The target is a hemerythrin-like domain-containing protein from an unclassified Peniophora: MAQAAPTSTFELLQWNMIRAHDGFKAGLESITTRLADPPKDDMLNFLGYCEAWAVALEHHHDSEELTVFPVLNVKMNFAQEAEQHKGVHAFVDNFLAVVRKGQQDPASVDLDELRRLVDEGRGPLITHMDEEVEHIEASKLKVAGFTAAELKTMFAATEHYAKNNGDPFLVVPFMRSHTPPEFKASFPALPWLLTAVAIPYVLAMRHRGYWKYSPYAMS

The starting design is a 63-residue minibinder: SLPGIAFAMRIIAEYYQALANGEFTDLTEEEKEKKMEEAREVYALLEKLIPSQIEYERRERGQ

The predicted pose of the binder on its target:
Amino acid sequence: MAQAAPTSTFELLQWNMIRAHDGFKAGLESITTRLADPPKDDMLNFLGYCEAWAVALEHHHDSEELTVFPVLNVKMNFAQEAEQHKGVHAFVDNFLAVVRKGQQDPASVDLDELRRLVDEGRGPLITHMDEEVEHIEASKLKVAGFTAAELKTMFAATEHYAKNNGDPFLVVPFMRSHTPPEFKASFPALPWLLTAVAIPYVLAMRHRGYWKYSPYAMS
Amino acid sequence: SLPGIAFAMRIIAEYYQALANGEFTDLTEEEKEKKMEEAREVYALLEKLIPSQIEYERRERGQ
């Protein structure tokens, strides 16, 4: 039941964004579920999963600010999304600080604060992700006057950023294990050696216990 | 883990050699060259992780 990425460059941005946002939404749901009944005997792995979610989400937004918004802002206006990012970064930073403090002493992790942060941050995060997806429809990109070549250059810059930034032991396995089976071959389309060898045997292995909280298999 | 990186790199090297030896007879020359380039890229990626993995394992033992 594999689903291919769209062949239209104009459809590809929104499609990729939906796939990524669904992964972050699934992570948020796993975290929320576990915060209601925390895995007391496995807190370091759970906190590591929380760290991976936060780091991957922050990496995603940093990538957009550096490689997507500057391109789109030439012909459109993403100031609202950039402003929403400030609130999301603050939420993620505060969440990650509590997680990292708990990693130093898991018995003393402030679970009530994590619950409060998620409760307050969920709405603005979901709203931001949904509005951003709507704003990058193929029709809107075409009306704004973008060419396929301009969008392909943007995708190349985003790919370059992903290859050279972020913690690959957290970001790559997080995204891989939050991608449903039907999209694993196409989002993102990765060389077989990366998906079959490097990810499962190297990148996912450093923190292998983290991914038990993921909704999908690593491969 | 350092053994995991070594294992992965060995598998990639064997795959690369099989491509170079023509063991995948259903591939065009263009497809073969693309797959060999991809193998080189993943191998180089894994090589770049070795220093980070050495430091990570040293910190885990030294703490």

The site is a largely helical, hydrophobic patch of the target that includes Phe169, Pro191, Trp192, Leu193, Val197, Tyr201 and Val202, along with the positively charged Lys163 and Arg206. The binder meets it with two helices. All structures and outcomes here are computed rather than measured, so real binding may differ. Each variant is compared with its parent, the best design so far.

Q: Does G4P/I12Y/E38M help or harm predicted binding?

A: It harms it greatly. In the parent's first helix, Gly4 grazes target Tyr201 and Val202 while Ile12 rests on target Leu193; in the second, Glu38 lies against target Pro191. The variant cannot be placed reliably on the target. Proline may distort the helix, or tyrosine may crowd the interface, but their effects cannot be separated.

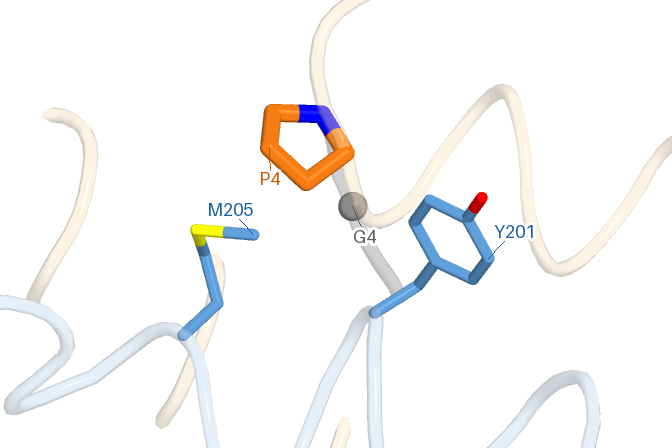
G4P is shown near target Tyr201 and Met205, with the old residue in gray, the new one in orange and the target's residues in blue. Only one of the repeated predictions is pictured each time, with dashes for its possible hydrogen bonds; a bond that most other predictions lack is treated as absent in the text.

Q: Would K32R strengthen the binder's modelled grip?

A: No, it weakens it. Neither lysine nor arginine at this second-helix position keeps in touch with the target, so the contacts do not explain the loss.

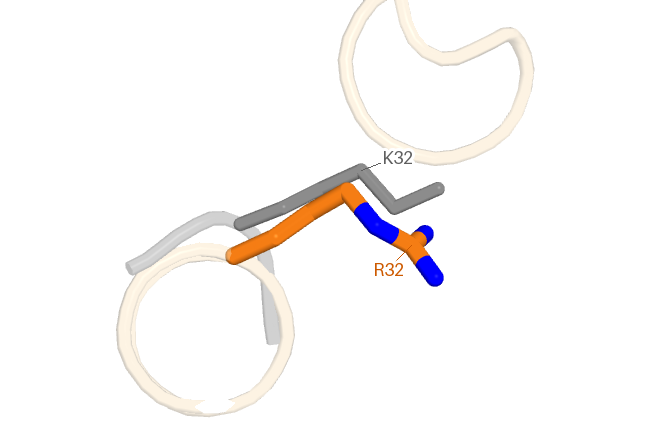
K32R is shown, with no target residue near enough to draw.

Q: Is the Q53K variant expected to bind more tightly or more loosely than its parent?

A: More loosely. Binder Gln53, in the second helix, hydrogen-bonds to target Arg206, and with lysine the binding arrangement becomes uncertain. A likely reason is that lysine cannot accept a hydrogen bond and brings a positive charge close to another.

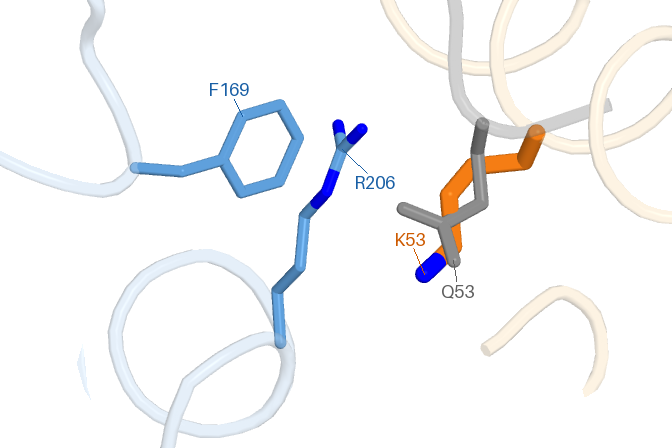
Q53K is shown with target Phe169 and Arg206.

Q: Tell me plainly, does G4E/V42N/S52E help or harm?

A: It badly harms predicted binding. In the parent, Gly4 sits close to target Tyr201 and Val202, while second-helix Val42 presses on target Leu193 and Ser52 hydrogen-bonds to target Arg206. No dependable complex emerges for the variant. Polar side chains at 4 and 42 may suit their oily surroundings poorly, though no single mutation can be blamed.

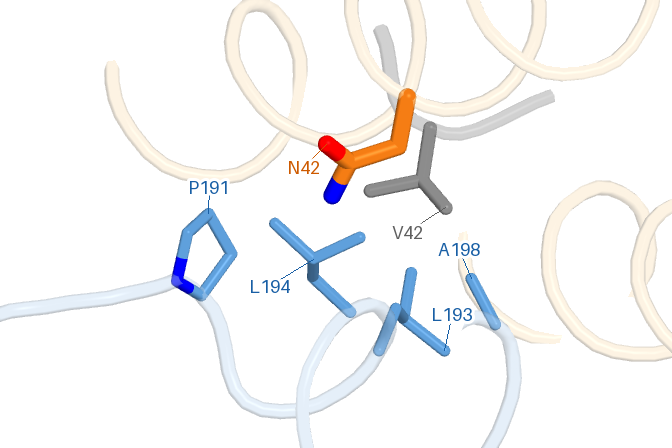
V42N is shown with target Pro191, Leu193, Leu194 and Ala198.

Q: Would V42F strengthen the hold on the target?

A: No, the predicted hold is far weaker. Binder Val42 fits against target Leu193, whereas phenylalanine leaves the binder without a clear placement. Both are hydrophobic, so the ring is probably too bulky for the space.

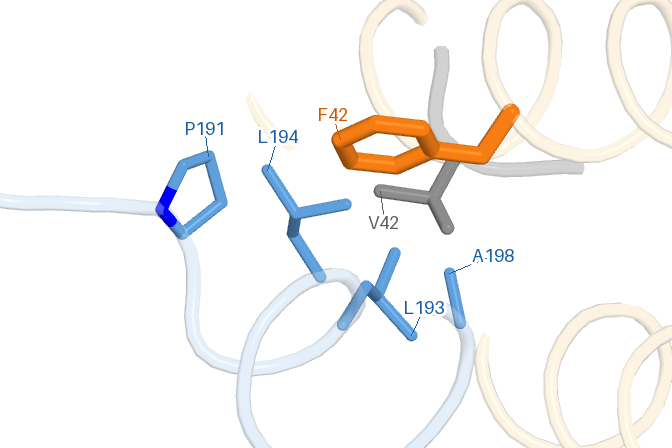
V42F is shown with target Pro191, Leu193, Leu194 and Ala198.

Q: Could you tell me whether L46F makes modelled binding tighter or looser?

A: Much looser. Binder Leu46, in the second helix, nestles against target Ala198 and Val202, and the variant's contacts cannot be assigned with confidence. A rigid ring may keep the two surfaces from closing as they do around leucine.

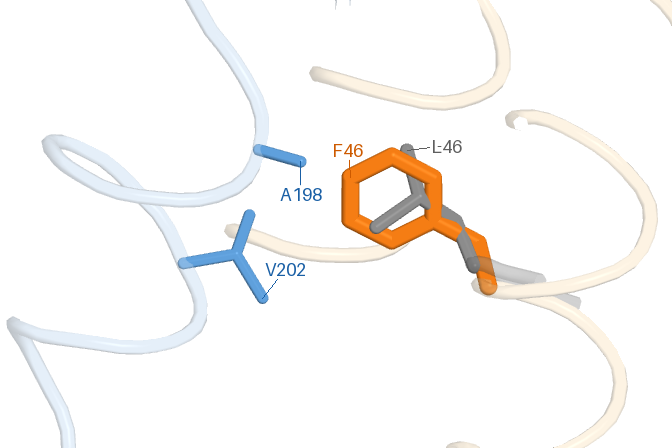
L46F is shown with target Ala198 and Val202.

Q: Does F7Y/I11L/E38G help or harm?

A: It harms predicted binding. The parent's first-helix Phe7 leans on target Tyr201, Ile11 brushes target Val197, and Glu38 meets target Pro191. The variant's position on the target is uncertain. Glycine removes a contacting side chain and tends to loosen helices, but the added hydroxyl at 7 or the altered branching at 11 could also matter.

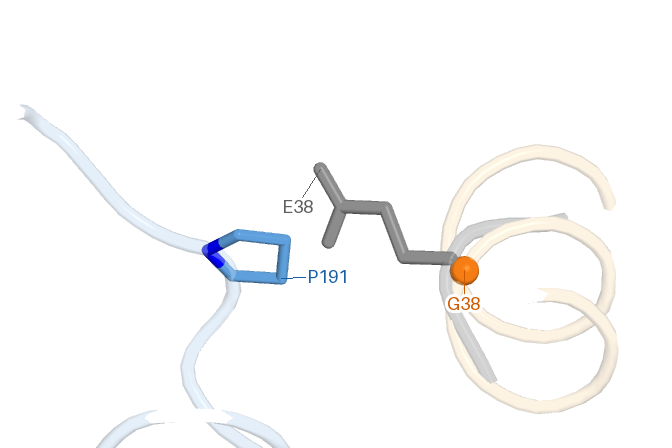
E38G is shown with target Pro191.

Q: Would I12T strengthen the binder's grip?

A: Yes, it strengthens predicted binding, and this variant becomes the parent. Binder Thr12 lies against target Leu193, just as isoleucine does. Threonine is smaller and more polar but retains a methyl group for packing. It may fit more comfortably, although the unchanged contact does not explain the gain.

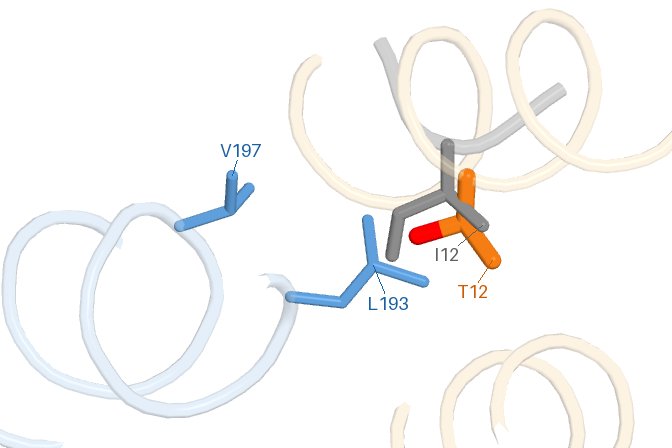
I12T is shown with target Leu193 and Val197.

Q: Is the Y15F variant predicted to bind more tightly or more loosely?

A: More loosely. In the current parent, first-helix Tyr15 touches target Trp192 and Leu193 and hydrogen-bonds to the tryptophan. Phenylalanine, lacking the hydroxyl, keeps only the leucine contact. This suggests that engaging target Trp192 is valuable.

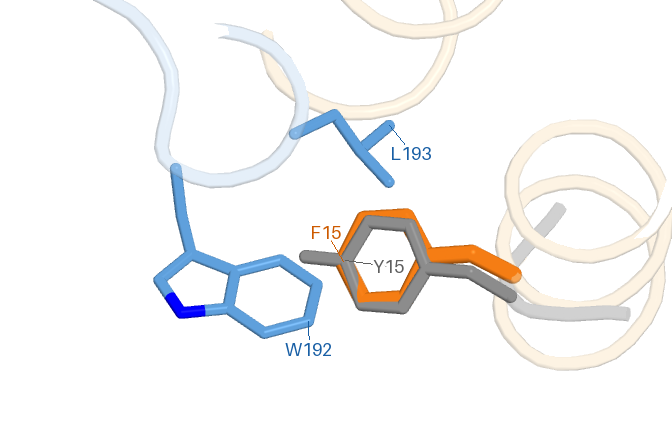
Y15F is shown with target Trp192 and Leu193.

Q: Put plainly, does Y15H/E47L/E60Q help or harm?

A: It helps predicted binding, and all three mutations carry forward. Binder His15 stays against target Trp192 and Leu193 without tyrosine's hydrogen bond, so that bond appears dispensable in this setting. Second-helix positions 47 and 60 have no lasting target contact before or after, but the mutations remove two negative charges. Elsewhere, binder Glu41 gains a salt bridge with target Lys163. The credit belongs to the combination.

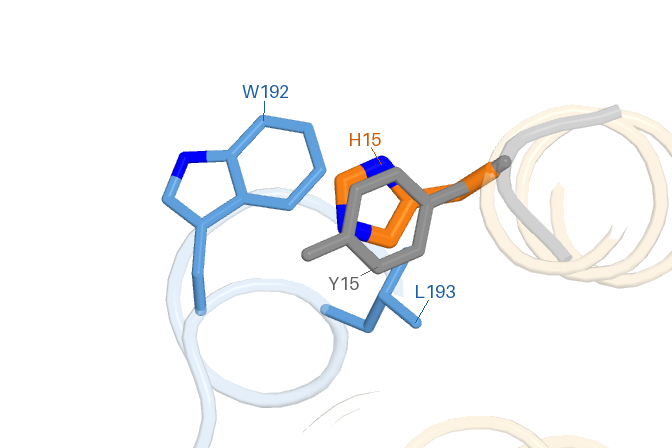
Y15H is shown with target Trp192 and Leu193.

Q: Would Q53L strengthen the computed grip?

A: No, it weakens it. Binder position 53 trades its hydrogen bond with target Arg206 for hydrophobic contact with target Phe169. Since lysine also does worse here, a neutral side chain that can accept a hydrogen bond seems to be preferred.

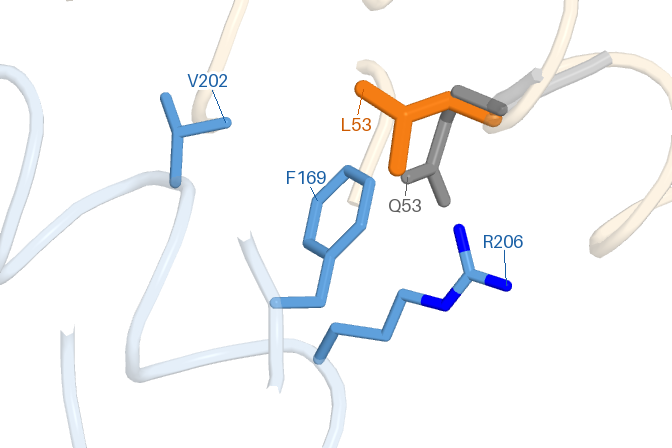
Q53L is shown with target Phe169, Val202 and Arg206.

Q: Should we expect A8L/A39P/L49P to bind more tightly or more loosely than the parent?

A: Far more loosely, by prediction. The parent's first-helix Ala8 just reaches target Val197 and Val202. In its second helix, Ala39 skims target Leu193, and Leu49 sits against target Phe169 and Leu203. The variant has no trustworthy placement. Two prolines probably disrupt that helix's backbone hydrogen bonds, and leucine at 8 may add crowding.

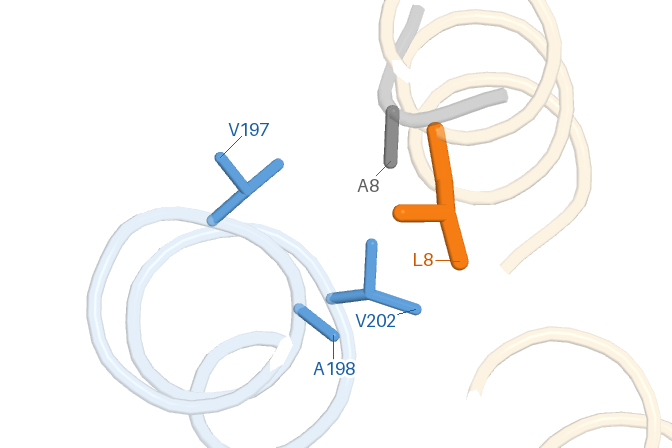
A8L is shown with target Val197, Ala198 and Val202.

Q: Does E38I/E41R/L49F help or harm modelled binding?

A: It harms it. Binder Ile38 still meets target Pro191, Phe49 adds target Val202 to the contacts with Phe169 and Leu203, and binder Val42 picks up target Leu194. However, binder Arg41 loses the salt bridge to target Lys163 and finds no stable partner. The charge reversal may be costly, or the larger ring may fit poorly. Either way, extra hydrophobic contact does not guarantee improvement.

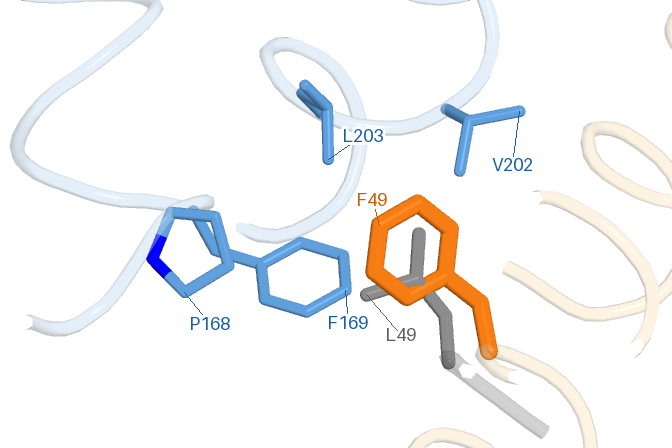
L49F is shown with target Pro168, Phe169, Val202 and Leu203.

Q: Would I5L strengthen the hold on the target?

A: No, predicted binding stays roughly where it is, and the parent keeps Ile5. Both side chains reach target Val202 from the first helix. Their equal size and similar hydrophobicity probably make them interchangeable here.

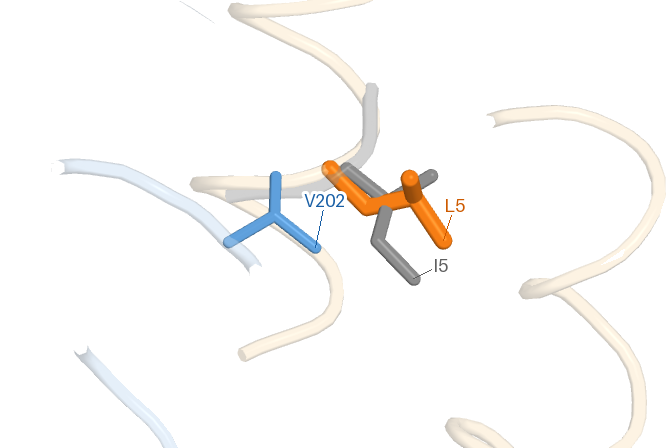
I5L is shown with target Val202.

Q: Could you say whether A39E/E41D/S52I gives tighter or looser predicted binding?

A: Much looser. In the parent, Ala39 lightly touches target Leu193, Glu41 pairs with target Lys163, and Ser52 now only grazes target Phe169 and Arg206. How the variant would sit is unclear. A charge beside leucine, a shorter reach toward lysine and a bulky nonpolar group beside arginine are all plausible causes.

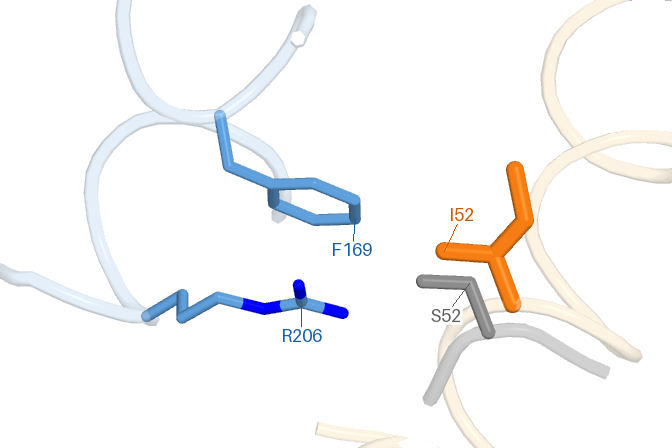
S52I is shown with target Phe169 and Arg206.

Q: Would M9K strengthen the binder's grip?

A: Yes, predicted binding strengthens, and the mutation is kept. Neither methionine nor lysine at this first-helix position makes persistent contact with the target. Elsewhere, binder Ser52 gains a backbone hydrogen bond to target Arg206, while binder Glu41 loses its salt bridge to target Lys163. The binder may settle a little differently, but no direct contact explains the gain.

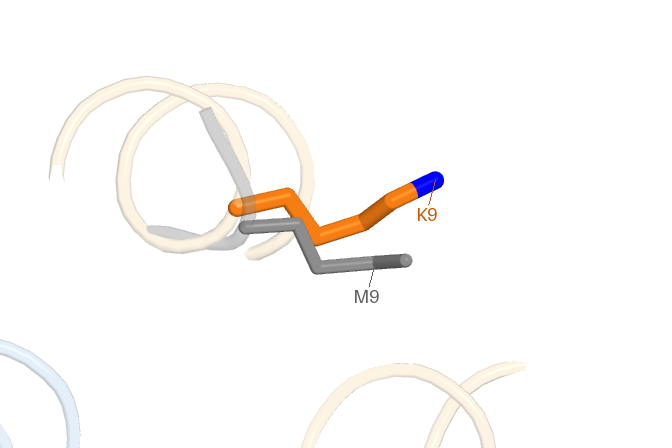
M9K is shown, with no target residue near enough to draw.

Q: Which design comes out best overall?

A: The one carrying M9K/I12T/Y15H/E47L/E60Q, which is predicted to bind far better than the starting design and has a confidently modelled interface.

Its sequence is: SLPGIAFAKRITAEHYQALANGEFTDLTEEEKEKKMEEAREVYALLLKLIPSQIEYERRQRGQ

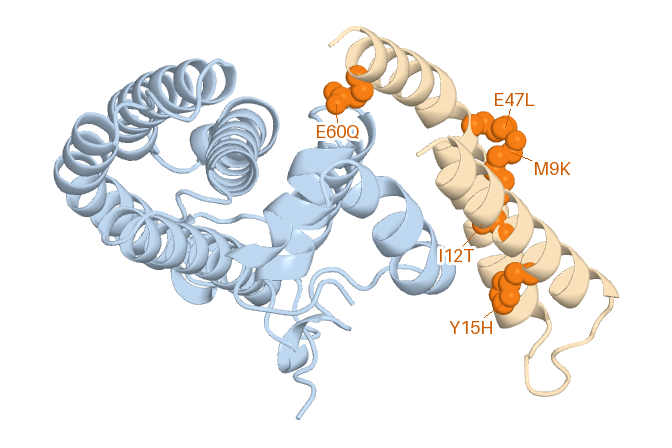
The final complex is shown with the target in pale blue, the binder in pale orange and the side chains that differ from the start as orange spheres.

Q: What does this target want from a binder?

A: The predictions favor a closely fitted hydrophobic face with polar partners for target Arg206. On the binder's first helix, isoleucine or leucine at 5 covers target Val202, Phe7 meets target Tyr201, and Ile11 meets target Val197. Threonine is preferred to isoleucine at 12, beside target Leu193, and position 15 suits a ring with a polar group that also reaches target Trp192.

On the second helix, they favor moderately sized aliphatic side chains: Val42 against target Leu193, Leu46 against target Val202, and Leu49 against target Phe169 and Leu203. Binder Glu38 rests on target Pro191. Neutral, polar Ser52 and Gln53 hydrogen-bond to target Arg206, while binder Tyr56 lies against that arginine and target His207. The salt bridge to target Lys163 appears optional, and positions away from the interface can matter in either direction.

The predictions argue against phenylalanine at binder positions 15, 42 and 46, and against lysine or leucine at 53. Less certainly, because those mutations come in groups, they also discourage adding proline or glycine to the helices and placing new charges against the hydrophobic patch.